User: I have a 93-residue minibinder for the BREX-3 system P-loop-containing protein BrxF.

Target: MKLRDLIKQMQTNYYKMLVIVDNGRQPEKIIRPLQQEGWTAVDVTDAVLKLIESIPENKVKVRIGGKLKEWFHSLPDRLILYNTTILYSPELGRLNPVGAFKYKSREKEIIVLLEGRLAGNRIQYSHYGRPDYAEMDVSEVIHARMEDIDG

Starting design: SKREALEKVAEALMKVAKDRVKSASVILKPEYMSFYAKLYNGDELRLSIFELPGGIFGVNIVRIVKDENGDEDPYSEFKRLTKEEIKKIVEKQ

Predicted complex (target, then binder):
Amino acid sequence: MKLRDLIKQMQTNYYKMLVIVDNGRQPEKIIRPLQQEGWTAVDVTDAVLKLIESIPENKVKVRIGGKLKEWFHSLPDRLILYNTTILYSPELGRLNPVGAFKYKSREKEIIVLLEGRLAGNRIQYSHYGRPDYAEMDVSEVIHARMEDIDG
Amino acid sequence: SKREALEKVAEALMKVAKDRVKSASVILKPEYMSFYAKLYNGDELRLSIFELPGGIFGVNIVRIVKDENGDEDPYSEFKRLTKEEIKKIVEKQ
């Protein structure tokens, strides 16, 4: 599959989101082709860490989701979100990389790189019974495995 | 500076890892670092480390083990740790 064909499909979808399963953690395969076409790459780990710094420790779980939403509103309209694994952490409210951004993709074009196991229209992270287990429905968004994407 | 604090943590982790893990590497960024280790038992450890107020570090810990079918089975947690507590994660490997 061509990356640009996936982007075209994403742009005509209700949720303008492309979810890429990147277990190899190779974000430059997406960032480099797109950086000259008006896409902004965002290190989500860096963003979350900066937001946590301003939140009292005992309030992080309750407040981080709202802070992330406020921060995200200020960003450009075409985004590549990478280093998203921190969003699975239970101490941060188990936001997960799909749920944290899906509804914002009605107004912005969002490419999300994440770790997980894709089967059908579901992505799983971690193992059932673990505190960081996540199961994400991707039936409403364009999705692919990184290894199946051609530049 | 935050960069200097992370450099000291990276140096300490690589020193401890020398005799405890199969291989280790560090990536330093302006505001956080990543530490990667392959363990002798075949597991992997990744730490994303950044400084918080009070000499404490925020640490996102990702451990990758194999499940009963041989597939990678990662899990993650976030903790606030001292430099010494971070070192102990690697020392216990």

How does it sit on the target?

Expert: Every structure and outcome here is computed, not measured. The binder's fifth strand runs along the target, with S76 and F78 making backbone hydrogen bonds to target D132 and E91. Binder F50 and Y32 rest against target L49, and binder N60 hydrogen-bonds to target S89. Salt bridges link binder K2, K29, R46, D73 and R80 to target E53, D43, E115, R130 and E57, respectively.

User: Would you keep the R46→M mutant or drop it?

Expert: Drop it; predicted binding suffers. Although R46 lies near the like-charged target R25, it also pairs with target E115. With methionine, the binder cannot be placed reliably, so that salt bridge may outweigh the repulsion here.

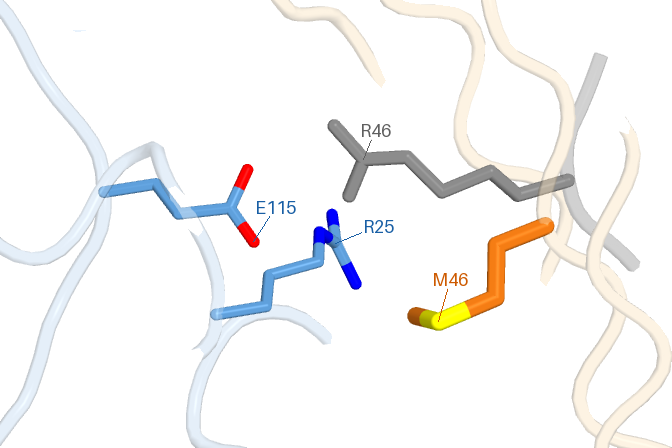
R46→M beside target R25 and E115, with the old side chain gray, the new one orange and target residues blue. Dashes in these pictures mark polar contacts in a single prediction; the description keeps to bonds found in a majority of the models.

User: True or false: with Y75→V, the binder no longer binds as well as the starting design.

Expert: True, it is predicted to bind less well. Y75 lies against target R130, and the mutant has no dependable pose. Valine probably cannot replace the broad face a ring offers arginine.

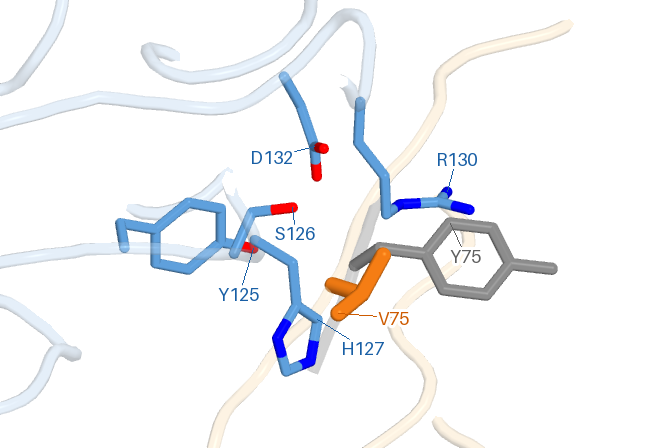
Y75→V with target Y125, H127 and R130.

User: Would ordering E77→S give me a better binder than I have now?

Expert: Yes, a better one by prediction. E77 sits near target E91, and a small neutral serine likely relieves that repulsion while only brushing target S89, P90 and E91. Binder F78 also gains contact with target L92. This becomes the best design so far, on which the next mutant builds.

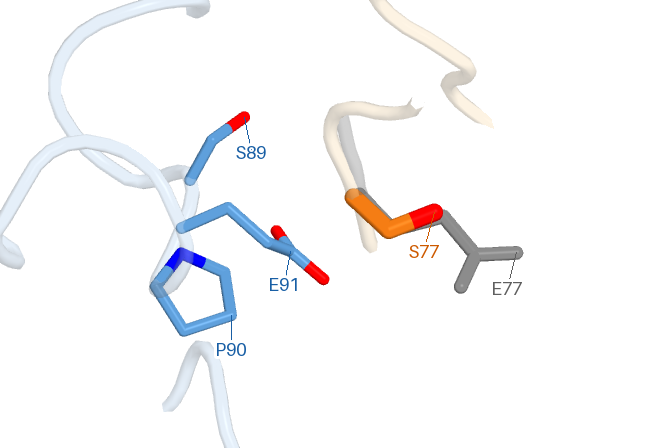
E77→S with target S89, P90 and E91.

User: Should I expect F78→N to boost binding?

Expert: No, expect a large decline. F78 nestles against target I52 and L92, and asparagine leaves no convincing bound arrangement. A short polar side chain seems poorly suited to that hydrophobic patch.

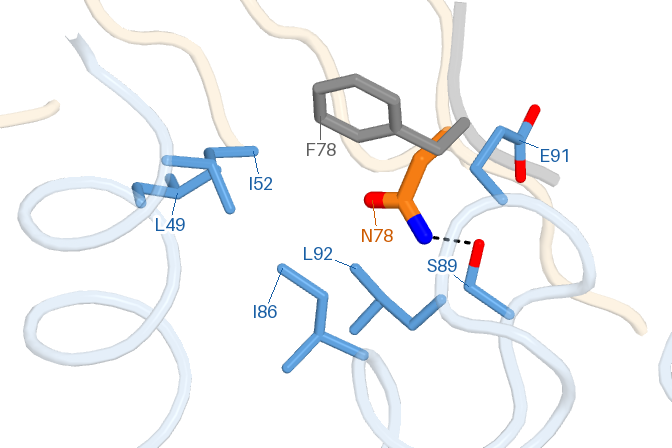
F78→N with target I52, E91 and L92.

User: Would a mutant with D73→Y, P74→V and F78→Y be preferred over the best design so far?

Expert: Yes, it is predicted to bind better, and all three carry forward. Y73 trades a salt bridge with target R117 for packing against it, staying beside target H127. V74 adds contact with target E115 and a backbone hydrogen bond to target Y125, plausibly using the amide hydrogen proline lacks. Y78 keeps phenylalanine's contacts and adds packing against target L49 and E91. No single mutation can be given the credit.

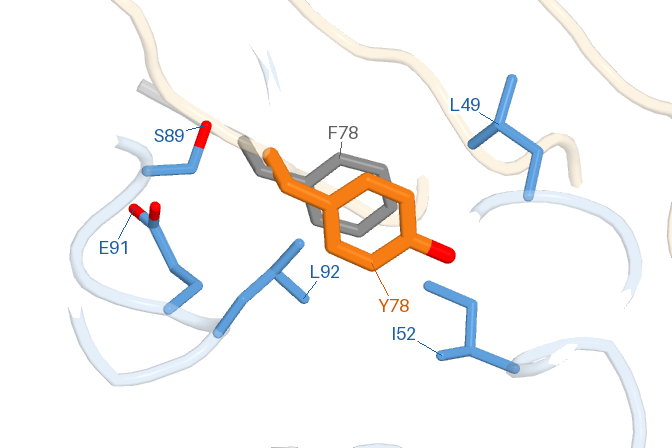
F78→Y with target L49, I52, E91 and L92.

User: Does Y73→L leave binding intact?

Expert: No, it impairs modelled binding. Leucine still touches target H127 but loses target R117, suggesting that a flat ring spans the two better.

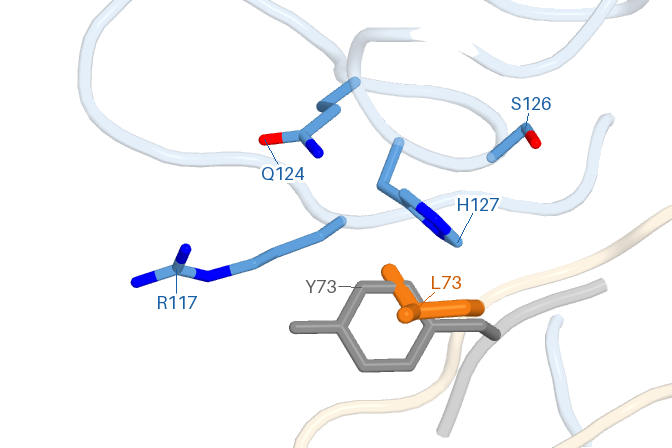
Y73→L with target R117 and H127.

User: Would you keep or drop N60→T?

Expert: Drop it; computed binding suffers badly. N60 touches target I86 and hydrogen-bonds to target S89, whereas the mutant's placement is uncertain. Threonine is also polar, but its shorter, branched shape may not reach.

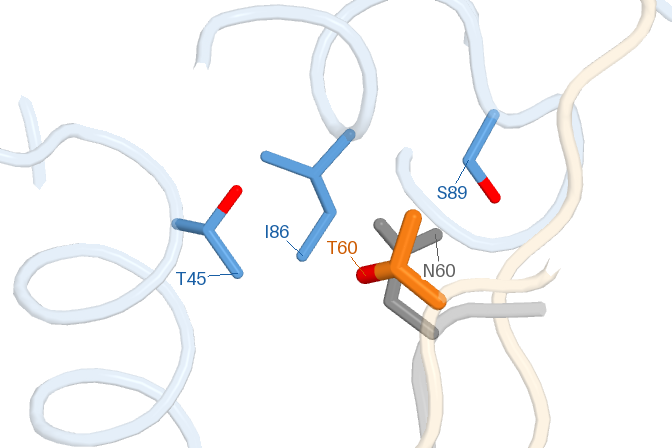
N60→T with target T45, I86 and S89.

User: True or false: with Y73→W, binding falls below that of the best design so far.

Expert: True, predicted binding is weaker. Tryptophan keeps target R117 and H127 and adds target Q124 and S126, while binder D71 gains a salt bridge to target R117. These contacts don't explain the decline.

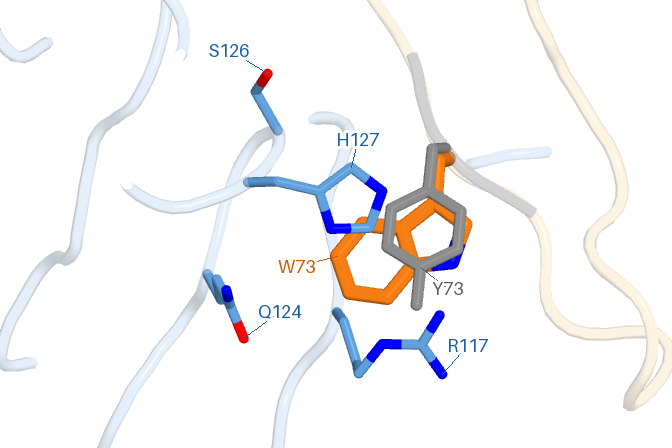
Y73→W with target R117, Q124, S126 and H127.

User: Would ordering E31→Q get me a better binder?

Expert: No, a worse one is predicted. Glutamine settles against target K50, which glutamate only grazed, but gives up the complementary charge. Binder Y32 also loses target T45, L49 and N83 while regaining a hydrogen bond to target D43. Either effect could contribute.

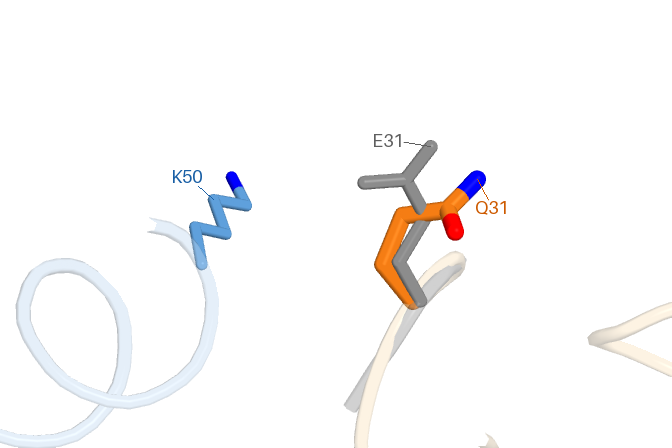
E31→Q with target K50.

User: Should I expect a boost from E72→D?

Expert: No, expect a decline. Both acids pair with target R25, but contacts shift elsewhere. Binder R46, N60 and V74 lose bonds to target E115, S89 and Y125, respectively, while others form, including a salt bridge from binder D67 to target R117. The shorter side chain may pull the binder into a poorer fit.

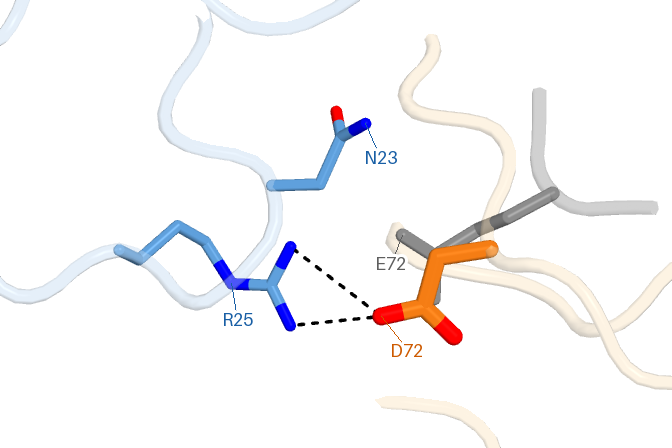
E72→D with target N23 and R25.

User: Would V62→L be preferred for engaging the target?

Expert: No, the best design so far is predicted to bind far better. V62 rests on target T85, and leucine yields no trustworthy pose. There may be too little room for a longer side chain.

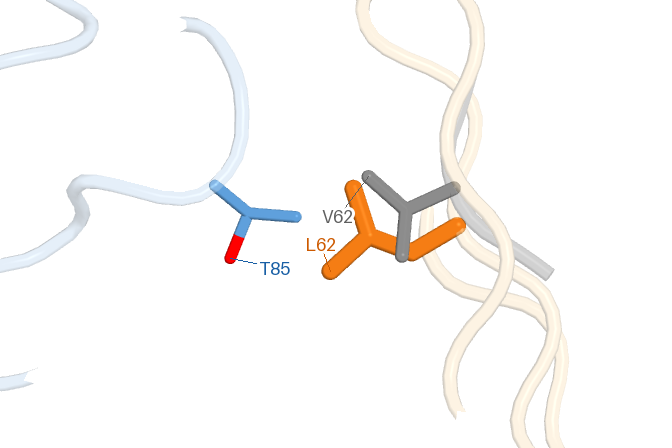
V62→L with target T85.

User: Does binding stay intact with R80→K?

Expert: No, predicted binding is severely impaired, and the binder's position becomes unclear. R80 hydrogen-bonds to the backbone of target I52 and I55 and lies against target E57. Lysine preserves the charge, so arginine's forked set of hydrogen-bond donors is probably what matters.

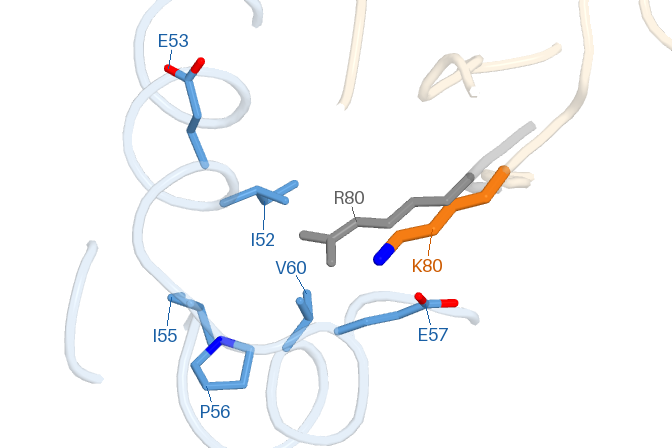
R80→K with target I52, I55 and E57.

User: Is S77→Y one to keep or drop?

Expert: Drop it; modelled binding suffers. Like serine, tyrosine only skims the target. Despite some gains elsewhere, binder V74 loses its backbone bond to target Y125, and binder S76 loses packing with target T85 and a hydrogen bond to target S89. The bulk may unsettle the strand.

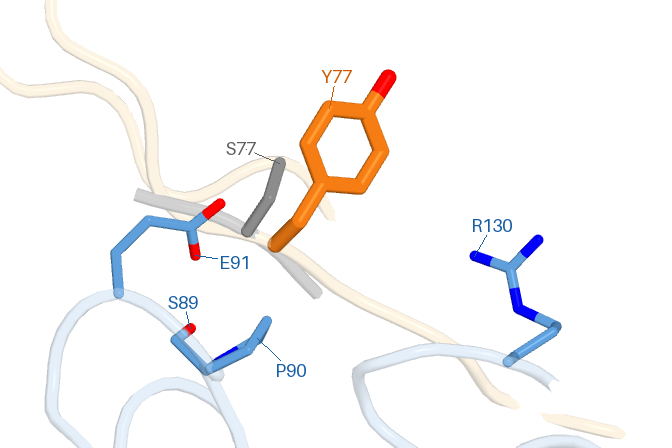
S77→Y with target S89, P90, E91 and R130.

User: True or false: with F50→Y, the binder no longer matches the best design so far.

Expert: False; it is predicted to bind far better, so Y50 stays. Both rings lie against target L49, K50 and E53, so the contacts don't account for the gain. A hydroxyl might suit this partly charged surface.

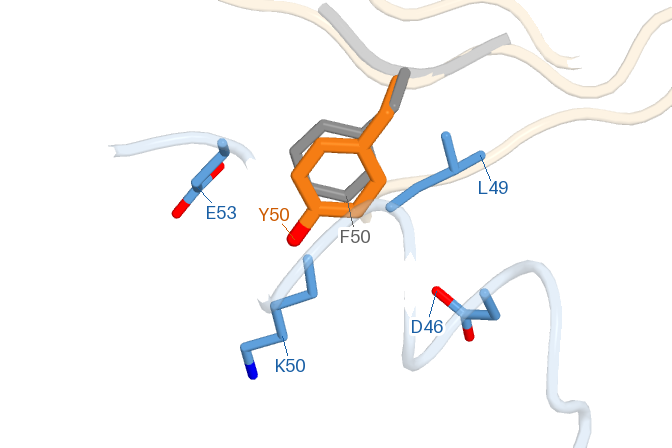
F50→Y with target L49, K50 and E53.

User: Would ordering Y32→T improve on what I have now?

Expert: Yes, a better binder is predicted, and T32 carries forward. Tyrosine touched target D43, T45, D46, L49 and N83; threonine concentrates on target D46, adding a hydrogen bond. Binder K29 now pairs with that aspartate too, binder E31 meets target K50, and binder Y50 hydrogen-bonds to target E53. A smaller residue may let the loop settle against this target helix.

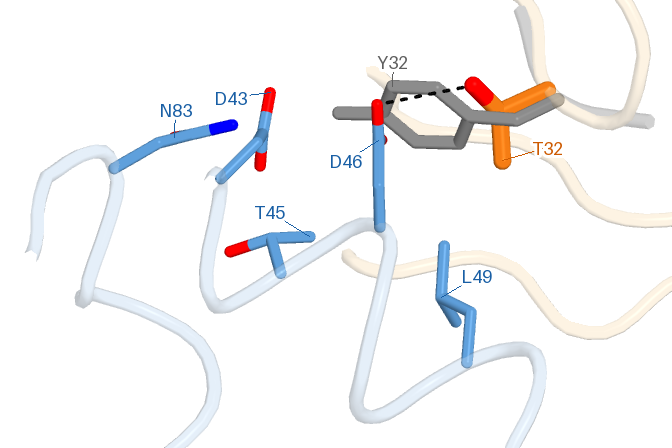
Y32→T with target D43, T45, D46, L49 and N83.

User: Should I expect S76→T to strengthen binding?

Expert: No, expect essentially no change, so S76 stays. Threonine keeps the hydrogen bond to target S89 and the backbone bonds to target Y125 and D132. Extra packing, including against target Y88, may offset losing the bond to target T85 and binder S77's backbone bond to target S89.

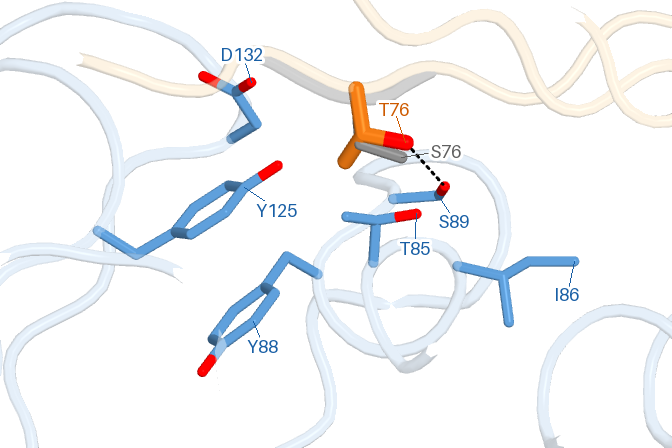
S76→T with target T85, Y88, S89, Y125 and D132.

User: Would Y50→N, S77→R and Y78→K together be preferred over the best design so far?

Expert: No, that design is predicted to bind better than this mutant. N50 keeps a hydrogen bond to target E53 and adds one to target L49's backbone, but packs less widely. R77 gains a salt bridge with target E91. K78 loses target L49 and brings a charge beside target I52, I86 and L92. Binder V74 and S76 also lose backbone bonds to target Y125. Removing both rings may outweigh the new salt bridge, though the effects can't be separated.

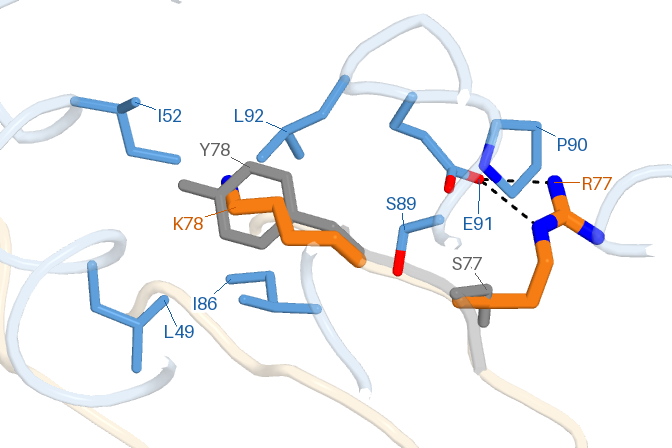
Y78→K and S77→R with target L49, I52, P90, E91 and L92.

User: Which design is best overall?

Expert: The one carrying Y32→T, F50→Y, D73→Y, P74→V, E77→S and F78→Y, which is predicted to bind far better than the start.

Final design: SKREALEKVAEALMKVAKDRVKSASVILKPETMSFYAKLYNGDELRLSIYELPGGIFGVNIVRIVKDENGDEYVYSSYKRLTKEEIKKIVEKQ

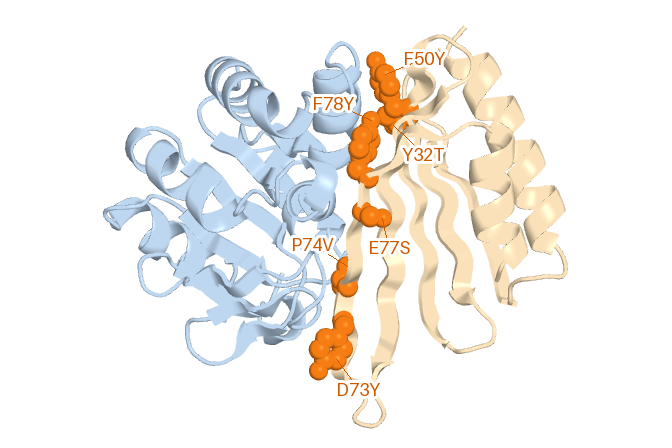
The final complex, with the target pale blue, the binder pale orange and side chains that differ from the start as orange spheres.

User: What does this target want from a binder?

Expert: The predictions favor a strand whose backbone bonds to target Y125, D132, S89 and E91, supported by aromatic side chains: binder Y73 against target R117 and H127, Y75 against target R130, and Y78 against target L49, I52 and L92. Along the target helix spanning D46 to E53, they favor tyrosine at binder position 50 and threonine at 32. Serine suits binder position 77, and either serine or threonine suits 76.

They also favor keeping binder N60, V62 and R80, where even similar replacements are very costly, along with the charged E31, R46 and E72. They argue against an acid or bulky ring at binder position 77, a small polar residue at 78, and leucine or tryptophan at 73.